# Minibinder variants against a Chloroflexota D-aminoacyl-tRNA deacylase

The starting design is a 93-residue minibinder that lays four β-strands across a mostly helical surface of its target, D-aminoacyl-tRNA deacylase from Chloroflexota. None of these binders has been made or assayed, and all structures and outcomes are computed.

Target sequence: MRFLIQKVSSAEVSVEKNIIGKIEDGLCVFVGYKNNDTIEDINYLVNKLVNMRIFPNENKTKYFDKSILETKYKILLISQFTLYADNKKGRRPSFLLAAKSEIAKNLYKTTIELMRSYNIPLETGKFQAMMEIKLVNIGPTTIMIDSDDKNYTS

Starting design: DDAKYIFFLTKDAKTKDGIPFRVIFQYDSKKKTLFVLAVDKDKFDPFLFKVKASGVKKKDIDVEVTELGKDHFKLTVLVKGKKDIDLDLKKKN

Predicted starting complex, target first:
Amino acid sequence: MRFLIQKVSSAEVSVEKNIIGKIEDGLCVFVGYKNNDTIEDINYLVNKLVNMRIFPNENKTKYFDKSILETKYKILLISQFTLYADNKKGRRPSFLLAAKSEIAKNLYKTTIELMRSYNIPLETGKFQAMMEIKLVNIGPTTIMIDSDDKNYTS
Amino acid sequence: DDAKYIFFLTKDAKTKDGIPFRVIFQYDSKKKTLFVLAVDKDKFDPFLFKVKASGVKKKDIDVEVTELGKDHFKLTVLVKGKKDIDLDLKKKN
């Protein structure tokens, strides 16, 4: 399971010219699932995301000091299976690692349920829709995290 | 010859005093693993459990939540034809 995280001053998702989710300051999070992902992967990544210290303190003496839990900021969550693009062979990306639609839908629903349990304002895209994303990345700050990292032994 | 299957199931449960829990299950028949995620949207951190279990079917799962004390609950996973699975839900201070 993967998150691609962008710190934003604004982000919105539209379907057929209709805005269906919009945030101001916060995080635009793209999520990708693979077929062997479980609720354990979801719990790992959501916990990492909500505790990640990527917002400045009040007096701005530290750029990376506060987690989103210590703010009033929001998350815009966007399902993006192309985070599992495989480019090892040929010039056309392969998506065979990406979770099948039924599995991905259930993992996505569970991700939403878990994020809401942290009491963070959450906006979402539309699963399986063609979406347009408009955002302003500030910093810029772009971070990728992968649930396979939970299996590292140090 | 048992085919590989994976299912998800969501159950809502309440304690006697009306404290709500949402419990999300994922079962993998090949790994013989039941994932149990208990959430309460307003009160405490999520609880995740990973339980070894064979031959679990979606239709056979039910759940009960019992208050044991202040910020302390027991989640009982009921599986038809199998021993109940008791999981301890204790809030961290």
């Amino acid at each position: 399971m993967r998150f691609l995280i962008q710190k934003v001053s604004s982000a919105e998702v539209s379907v057929e010219k209709n805005i269906i989710g919009k945030i101001e300051d916060g995080l635009c999070v793209f999520v990708g699932y693979k077929n062997n992902d479980t609720i354990e992967d979801i719990n790992y990544l959501v916990n990492k995301l909500v505790n990640m210290r990527i917002f400045p303190n009040e007096n701005k003496t530290k750029y990376f000091d506060k987690s989103i839990l210590e703010t009033k900021y929001k998350i815009l969550l966007i399902s993006q299976f192309t985070l599992y693009a495989d480019n090892k062979k040929g010039r056309r990306p392969s998506f065979l690692l990406a979770a099948k639609s039924e599995i991905a839908k259930n993992l996505y629903k569970t991700t939403i349920e878990l994020m809401r349990s942290y009491n963070i304002p959450l906006e979402t895209g539309k699963f399986q829709a063609m979406m347009e994303i408009k955002l302003v990345n500030i910093g810029p700050t772009t971070i990728m995290i992968d649930s396979d990292d939970k299996n590292y032994t140090s | 010859d048992d085919a590989k299957y994976i299912f998800f199931l969501t159950k809502d449960a309440k304690t006697k005093d009306g404290i709500p829990f949402r419990v999300i299950f994922q079962y993998d028949s090949k790994k013989k693993t039941l994932f149990v995620l208990a959430v309460d949207k307003d009160k405490f951190d999520p609880f995740l459990f990973k339980v070894k279990a064979s031959g679990v079917k979606k239709k056979d799962i039910d759940v009960e939540v019992t208050e044991l004390g202040k910020d302390h609950f027991k989640l009982t996973v009921l599986v038809k034809g199998k021993k109940d699975i008791d999981l301890d839900l204790k809030k961290k201070n």

On the binder's first strand, Phe8 rests against target Asn106 and Leu107. On the second, Arg22 forms a salt bridge with target Glu113, Ile24 meets target Thr110 and Glu113, and Gln26 hydrogen-bonds to the backbone of target Ile39. Phe35, Leu37 and Val39 on the third strand cover target Thr38 to Glu40, Leu114 and Ser117. On the fourth, Pro46 lies against target Leu114 and Tyr118, and Leu48 against target Glu40 and Asn43.

1. Under Lys41Thr, predicted binding to the target is far worse than for the starting design. The lysine sits in a binder loop and only grazes target Ser117 and Asn119, yet the threonine mutant cannot be placed reliably. Such light contacts do not explain so large a loss.

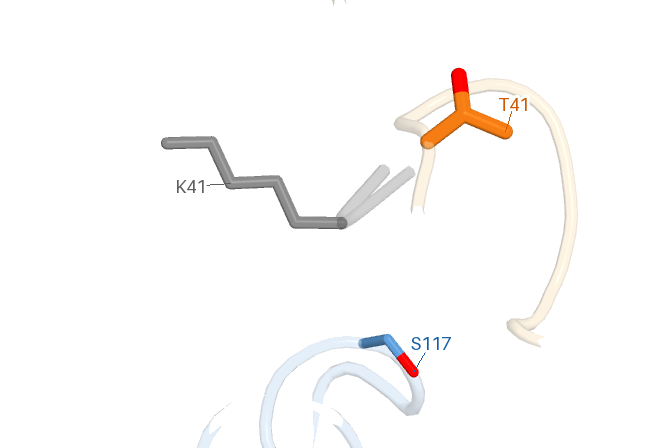
Lys41Thr beside target Ser117, with the old side chain in gray, the new one in orange and the target in blue. The close-ups each come from a single predicted structure, whose polar contacts are dashed; the text follows the consensus of the predictions, so the two can differ.

2. The modelled interaction between the target and the Leu48Asn mutant suffers badly. Leucine on the fourth strand lies against target Glu40 and Asn43, whereas asparagine leaves no dependable binding geometry. Although those neighbors are polar, their methylene groups probably suit a nonpolar partner.

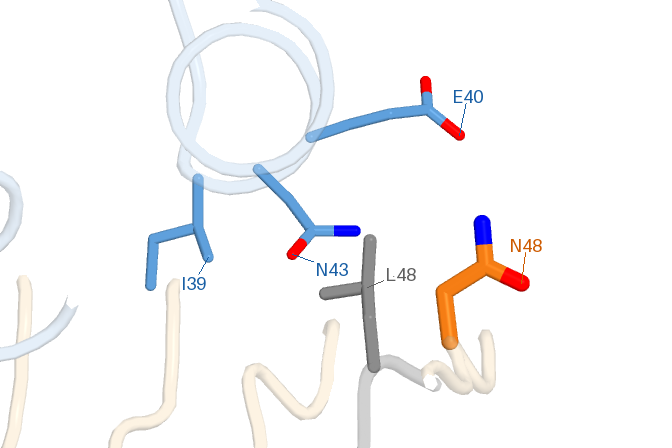
Leu48Asn with target Ile39, Glu40 and Asn43.

3. Following Lys41Leu, the complex is predicted to be more stable, and this mutant becomes the running best. Leucine settles against target Ser117, which lysine only brushes. Elsewhere, binder Phe8 reaches target Ile39 and binder Thr10 hydrogen-bonds to target Glu113, while the binder loses its Arg22 salt bridge and some packing by Ile24 and Leu37. Leucine may supply a nonpolar reach that threonine lacks, without lysine's charge.

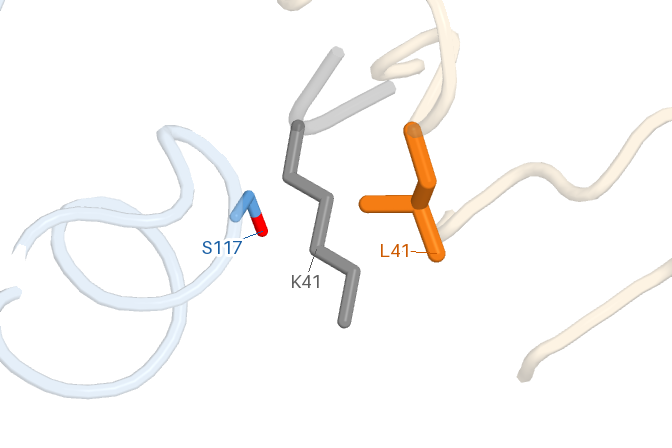
Lys41Leu next to target Ser117.

4. When it comes to Phe8Asp, computed binding gets much worse. The first-strand ring nestles among target Ile39, Asn106 and Leu107, and with aspartate there is no convincing placement. A short, charged group is probably a poor cover for this largely hydrophobic patch, since burying it means shedding water.

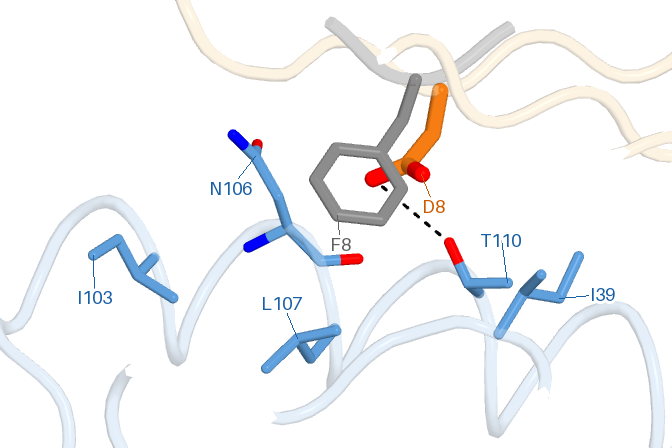
Phe8Asp among target Ile39, Ile103, Asn106, Leu107 and Thr110.

5. Leu48Phe, compared with the running best, is predicted to leave affinity about the same. The ring keeps leucine's contacts with target Ile39 and Glu40 and adds Asn43. Among other shifts, binder Arg22 regains its salt bridge to target Glu113 as binder Thr10 loses its hydrogen bond. Either hydrophobic residue seems adequate, and Leu48 stays.

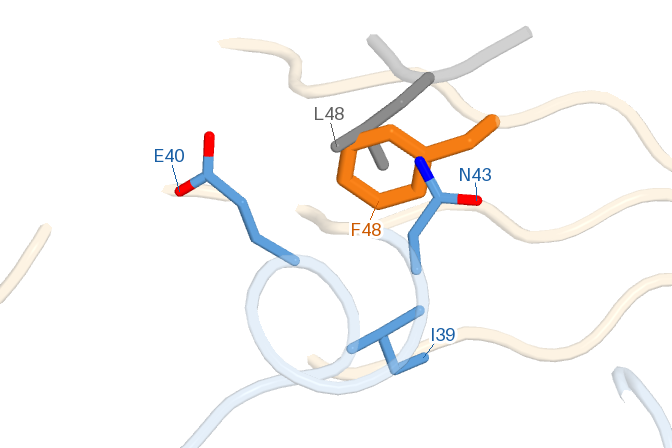
Leu48Phe with target Ile39, Glu40 and Asn43.

6. Under Gln26Ser, binding is expected to be far worse. Glutamine extends from the second strand to lie along target Thr38 and Ile39, where a loop enters a helix, and hydrogen-bonds to the Ile39 backbone. Serine scarcely reaches that isoleucine and loses the bond. It is polar too, but apparently too short for the job.

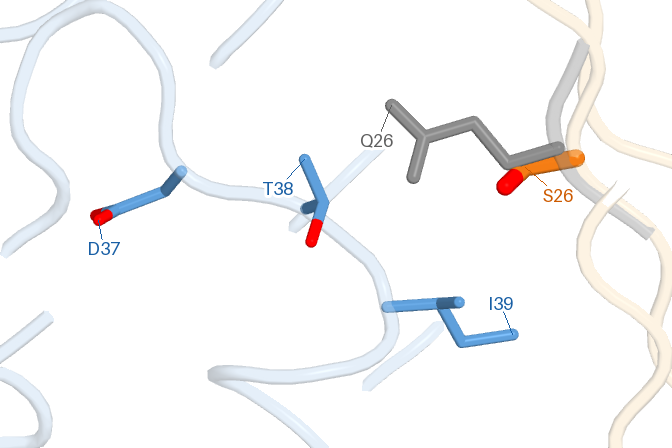
Gln26Ser near target Asp37, Thr38 and Ile39.

7. The predicted interaction between the target and the Phe25Arg mutant suffers. Both side chains at this second-strand position make only marginal contact with target Ile39, but the binder shifts. Its Phe8 leaves target Ile39, and its Thr10 gives way to Arg22 at target Glu113. The effect is probably indirect, with phenylalanine helping to support the sheet.

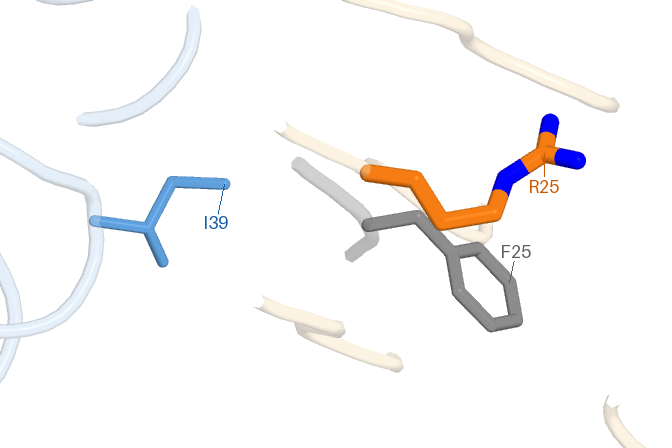
Phe25Arg and target Ile39.

8. Following Ile24Val, the modelled complex is much less stable. Isoleucine on the second strand presses against target Glu113 and Leu114, while valine merely skims target Ile39 and Thr110. Binder Thr10 also loses its hydrogen bond, and the return of the Arg22 salt bridge does not compensate. Valine is just one carbon smaller, which suggests that this position needs bulk to reach the helix.

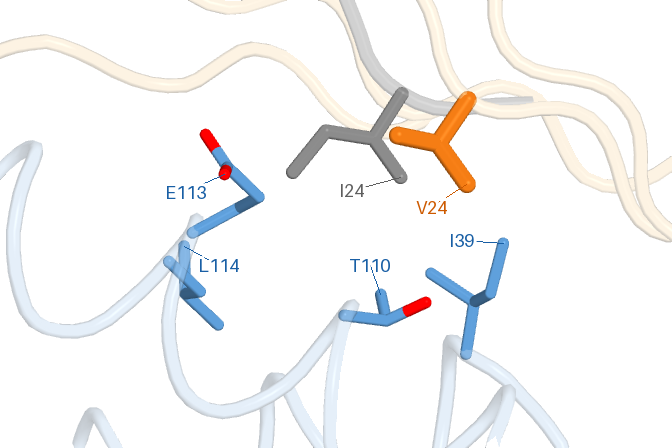
Ile24Val with target Ile39, Thr110, Glu113 and Leu114.

9. With Phe8Gln, predicted binding gets much worse. Once the ring that covers target Ile39, Asn106 and Leu107 is gone, the binder has no well-defined position. Glutamine is neutral and longer than aspartate, so the shared problem is likely the loss of hydrophobic surface more than charge alone.

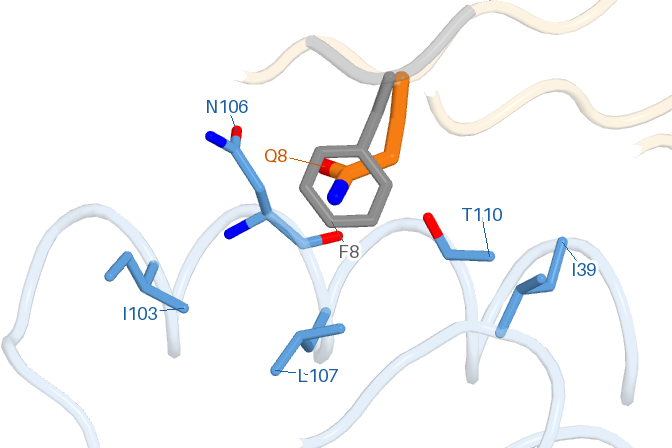
Phe8Gln among target Ile39, Ile103, Asn106, Leu107 and Thr110.

10. Val36Met, compared with the running best, is predicted to reduce affinity sharply. This third-strand valine hardly touches target Ile39, yet methionine yields no trustworthy complex. The contacts do not account for this, though replacing a compact, strand-favoring residue could disturb the binder's own fold.

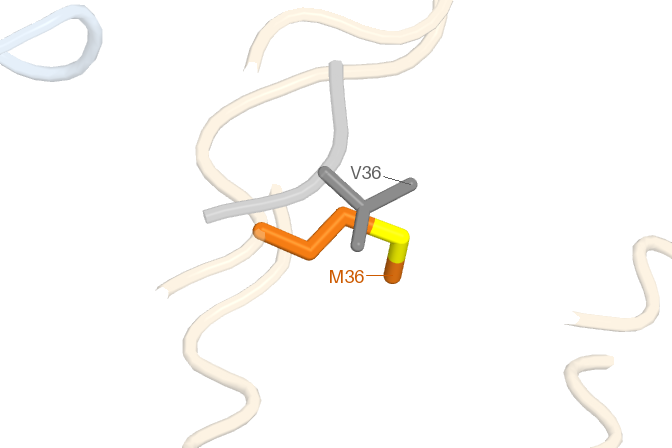
Val36Met, with no target residue near enough to be drawn.

11. Under Ile24Phe, computed binding is better, and the running best becomes Ile24Phe/Lys41Leu. The ring retains isoleucine's contacts with target Glu113 and Leu114 and extends to Thr110, spanning adjacent turns of the helix. Binder Lys50 gains a salt bridge with target Glu40, although some packing is lost, including that of binder Val39 on target Ser117. The trend from valine through isoleucine to phenylalanine suggests a space that rewards filling.

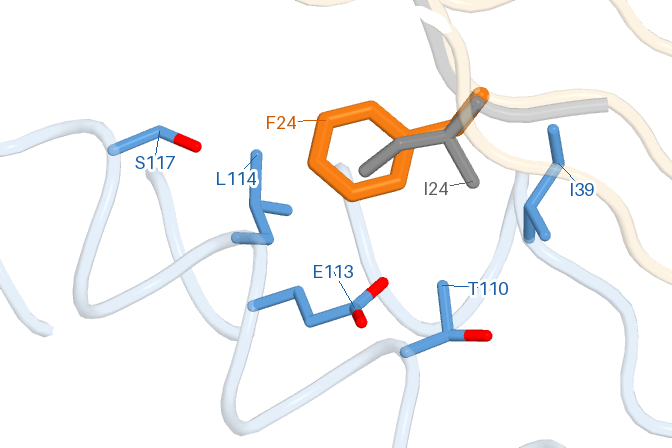
Ile24Phe with target Ile39, Thr110, Glu113, Leu114 and Ser117.

12. The interaction between the target and the Leu41Ser mutant is predicted to suffer severely. Leucine leans on target Ser117, and with serine the binder's placement becomes uncertain. This echoes threonine at the same loop position. Both are short and polar, whereas leucine and even lysine offer a longer stretch of hydrocarbon, which may be what matters.

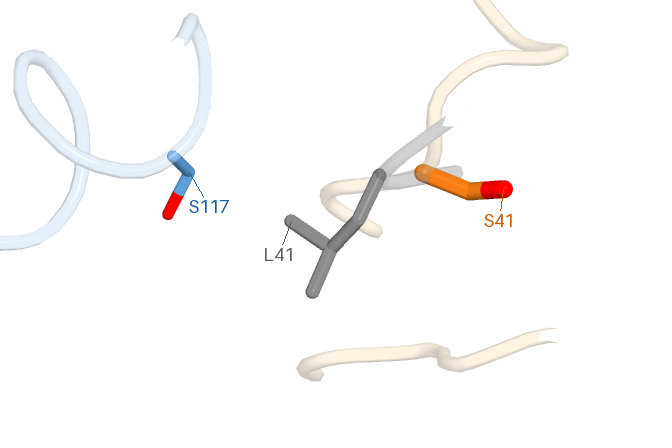
Leu41Ser next to target Ser117.

13. Following Phe44Gly, the modelled complex is about equally stable. The fourth-strand ring lies across target Ser117, Tyr118 and Asn119, while glycine keeps only a faint touch on Tyr118. Those contacts look substantial but apparently contribute little on balance. The running best keeps Phe44.

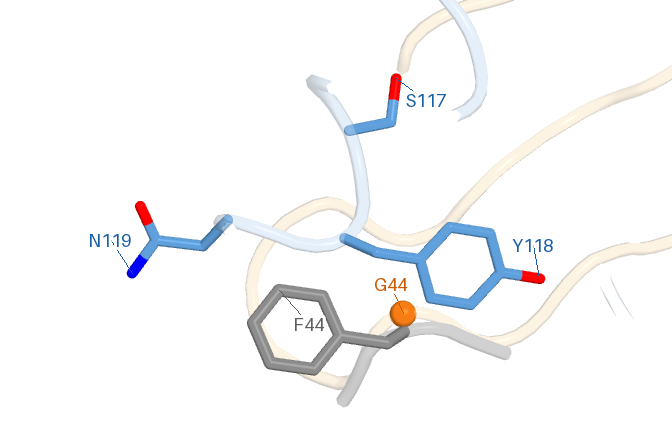
Phe44Gly beside target Ser117, Tyr118 and Asn119.

14. When it comes to Asp2Pro, predicted binding gets better, and the mutation joins the running best. Aspartate in the binder's N-terminal loop has no lasting target contact, while proline lightly meets target Lys100 and Ile103. Binder Ala3 now rests on target Glu102 and binder Phe8 on target Ile103, though the binder's Lys50 salt bridge is lost. Proline may help by stiffening the terminus, or by removing a negative charge near target Glu102.

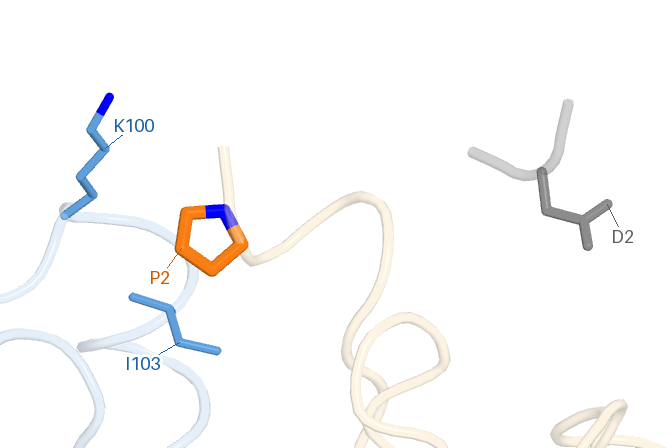
Asp2Pro near target Lys100 and Ile103.

15. Phe44Lys, compared with the running best, is predicted to roughly preserve affinity. Lysine stays against target Tyr118 but gives up the ring's contacts with target Ser117 and Asn119. Together with the glycine result, this suggests a position tolerant of changes in both size and charge. The mutation is not carried forward.

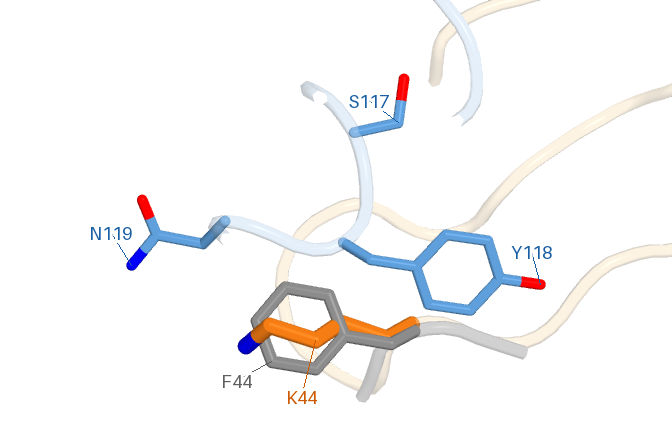
Phe44Lys beside target Ser117, Tyr118 and Asn119.

16. Under Phe8Trp, binding is expected to be worse. Tryptophan keeps contact with target Ile39, Asn106 and Leu107 and adds Thr38, Ile42 and Thr110, but lets go of Ile103. Binder Ile6 also leaves target Ile103, and binder Leu48 leaves target Ile39. The larger ring probably unsettles the neighboring packing, though its hydrophobic character may explain why it costs less than aspartate or glutamine.

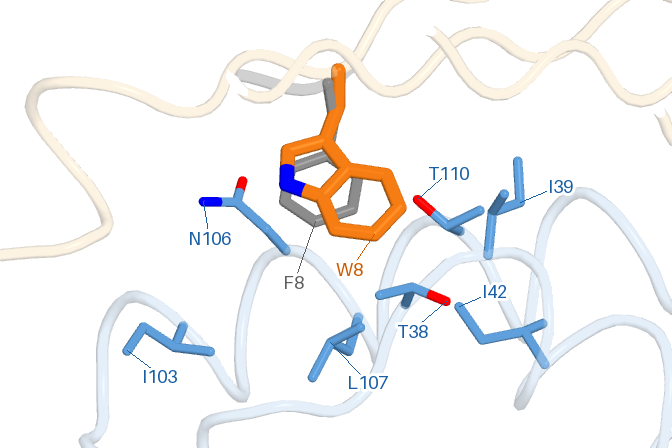
Phe8Trp among target Thr38, Ile39, Ile42, Ile103, Asn106, Leu107 and Thr110.

17. The computed interaction between the target and the Pro46Tyr mutant is essentially unaffected. In the running best, this fourth-strand proline only grazes target Asn43, Asn47 and Tyr118. Tyrosine makes fuller contact with both asparagines, and binder Arg22 gains a hydrogen bond to target Ser117. Covering these polar residues seems to bring no net benefit, and Pro46 stays.

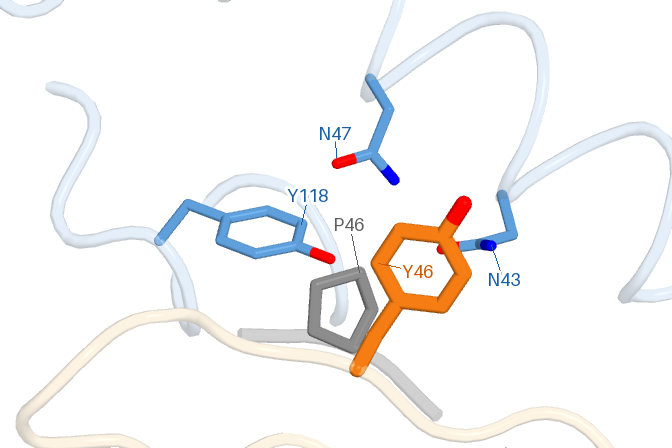
Pro46Tyr with target Asn43, Asn47 and Tyr118.

The best design overall is Asp2Pro/Ile24Phe/Lys41Leu, which is predicted to bind far better than the starting design and has a confidently modelled interface.

Final design: DPAKYIFFLTKDAKTKDGIPFRVFFQYDSKKKTLFVLAVDLDKFDPFLFKVKASGVKKKDIDVEVTELGKDHFKLTVLVKGKKDIDLDLKKKN

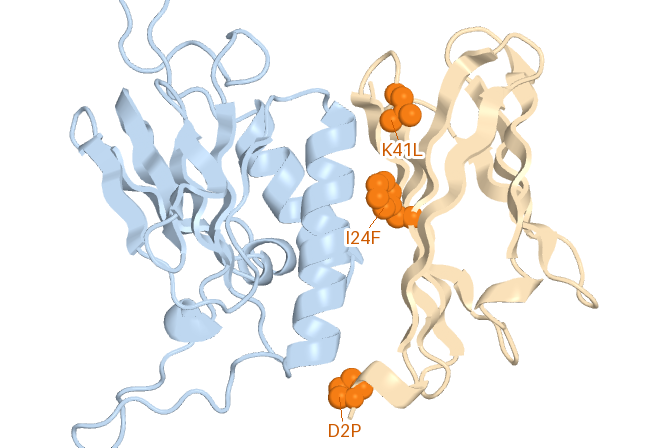
The whole final complex, with the target in pale blue, the binder in pale orange and the side chains that differ from the start as orange spheres.

Against this target, the predictions favor a sheet with well-fitted hydrophobic side chains and a polar link to the target backbone. Phenylalanine does best of the residues tried at binder position 8, against target Ile39, Ile103, Asn106 and Leu107, and at position 24, against target Thr110, Glu113 and Leu114. Binder Gln26 has the length to hydrogen-bond to the backbone of target Ile39. Around these, the favored binder residues are leucine at 41, leucine or phenylalanine at 48, and proline at 2. Binder Phe35 and Leu37 also line the interface but are not varied here.

The predictions disfavor polar residues or tryptophan at binder position 8, shorter side chains at 24 and 26, and small polar ones at 41 and 48. They also favor keeping binder Phe25 and Val36 despite their slight contact with the target. Binder positions 44 and 46 accept the replacements tried, and extra contacts alone are no guarantee of better predicted binding.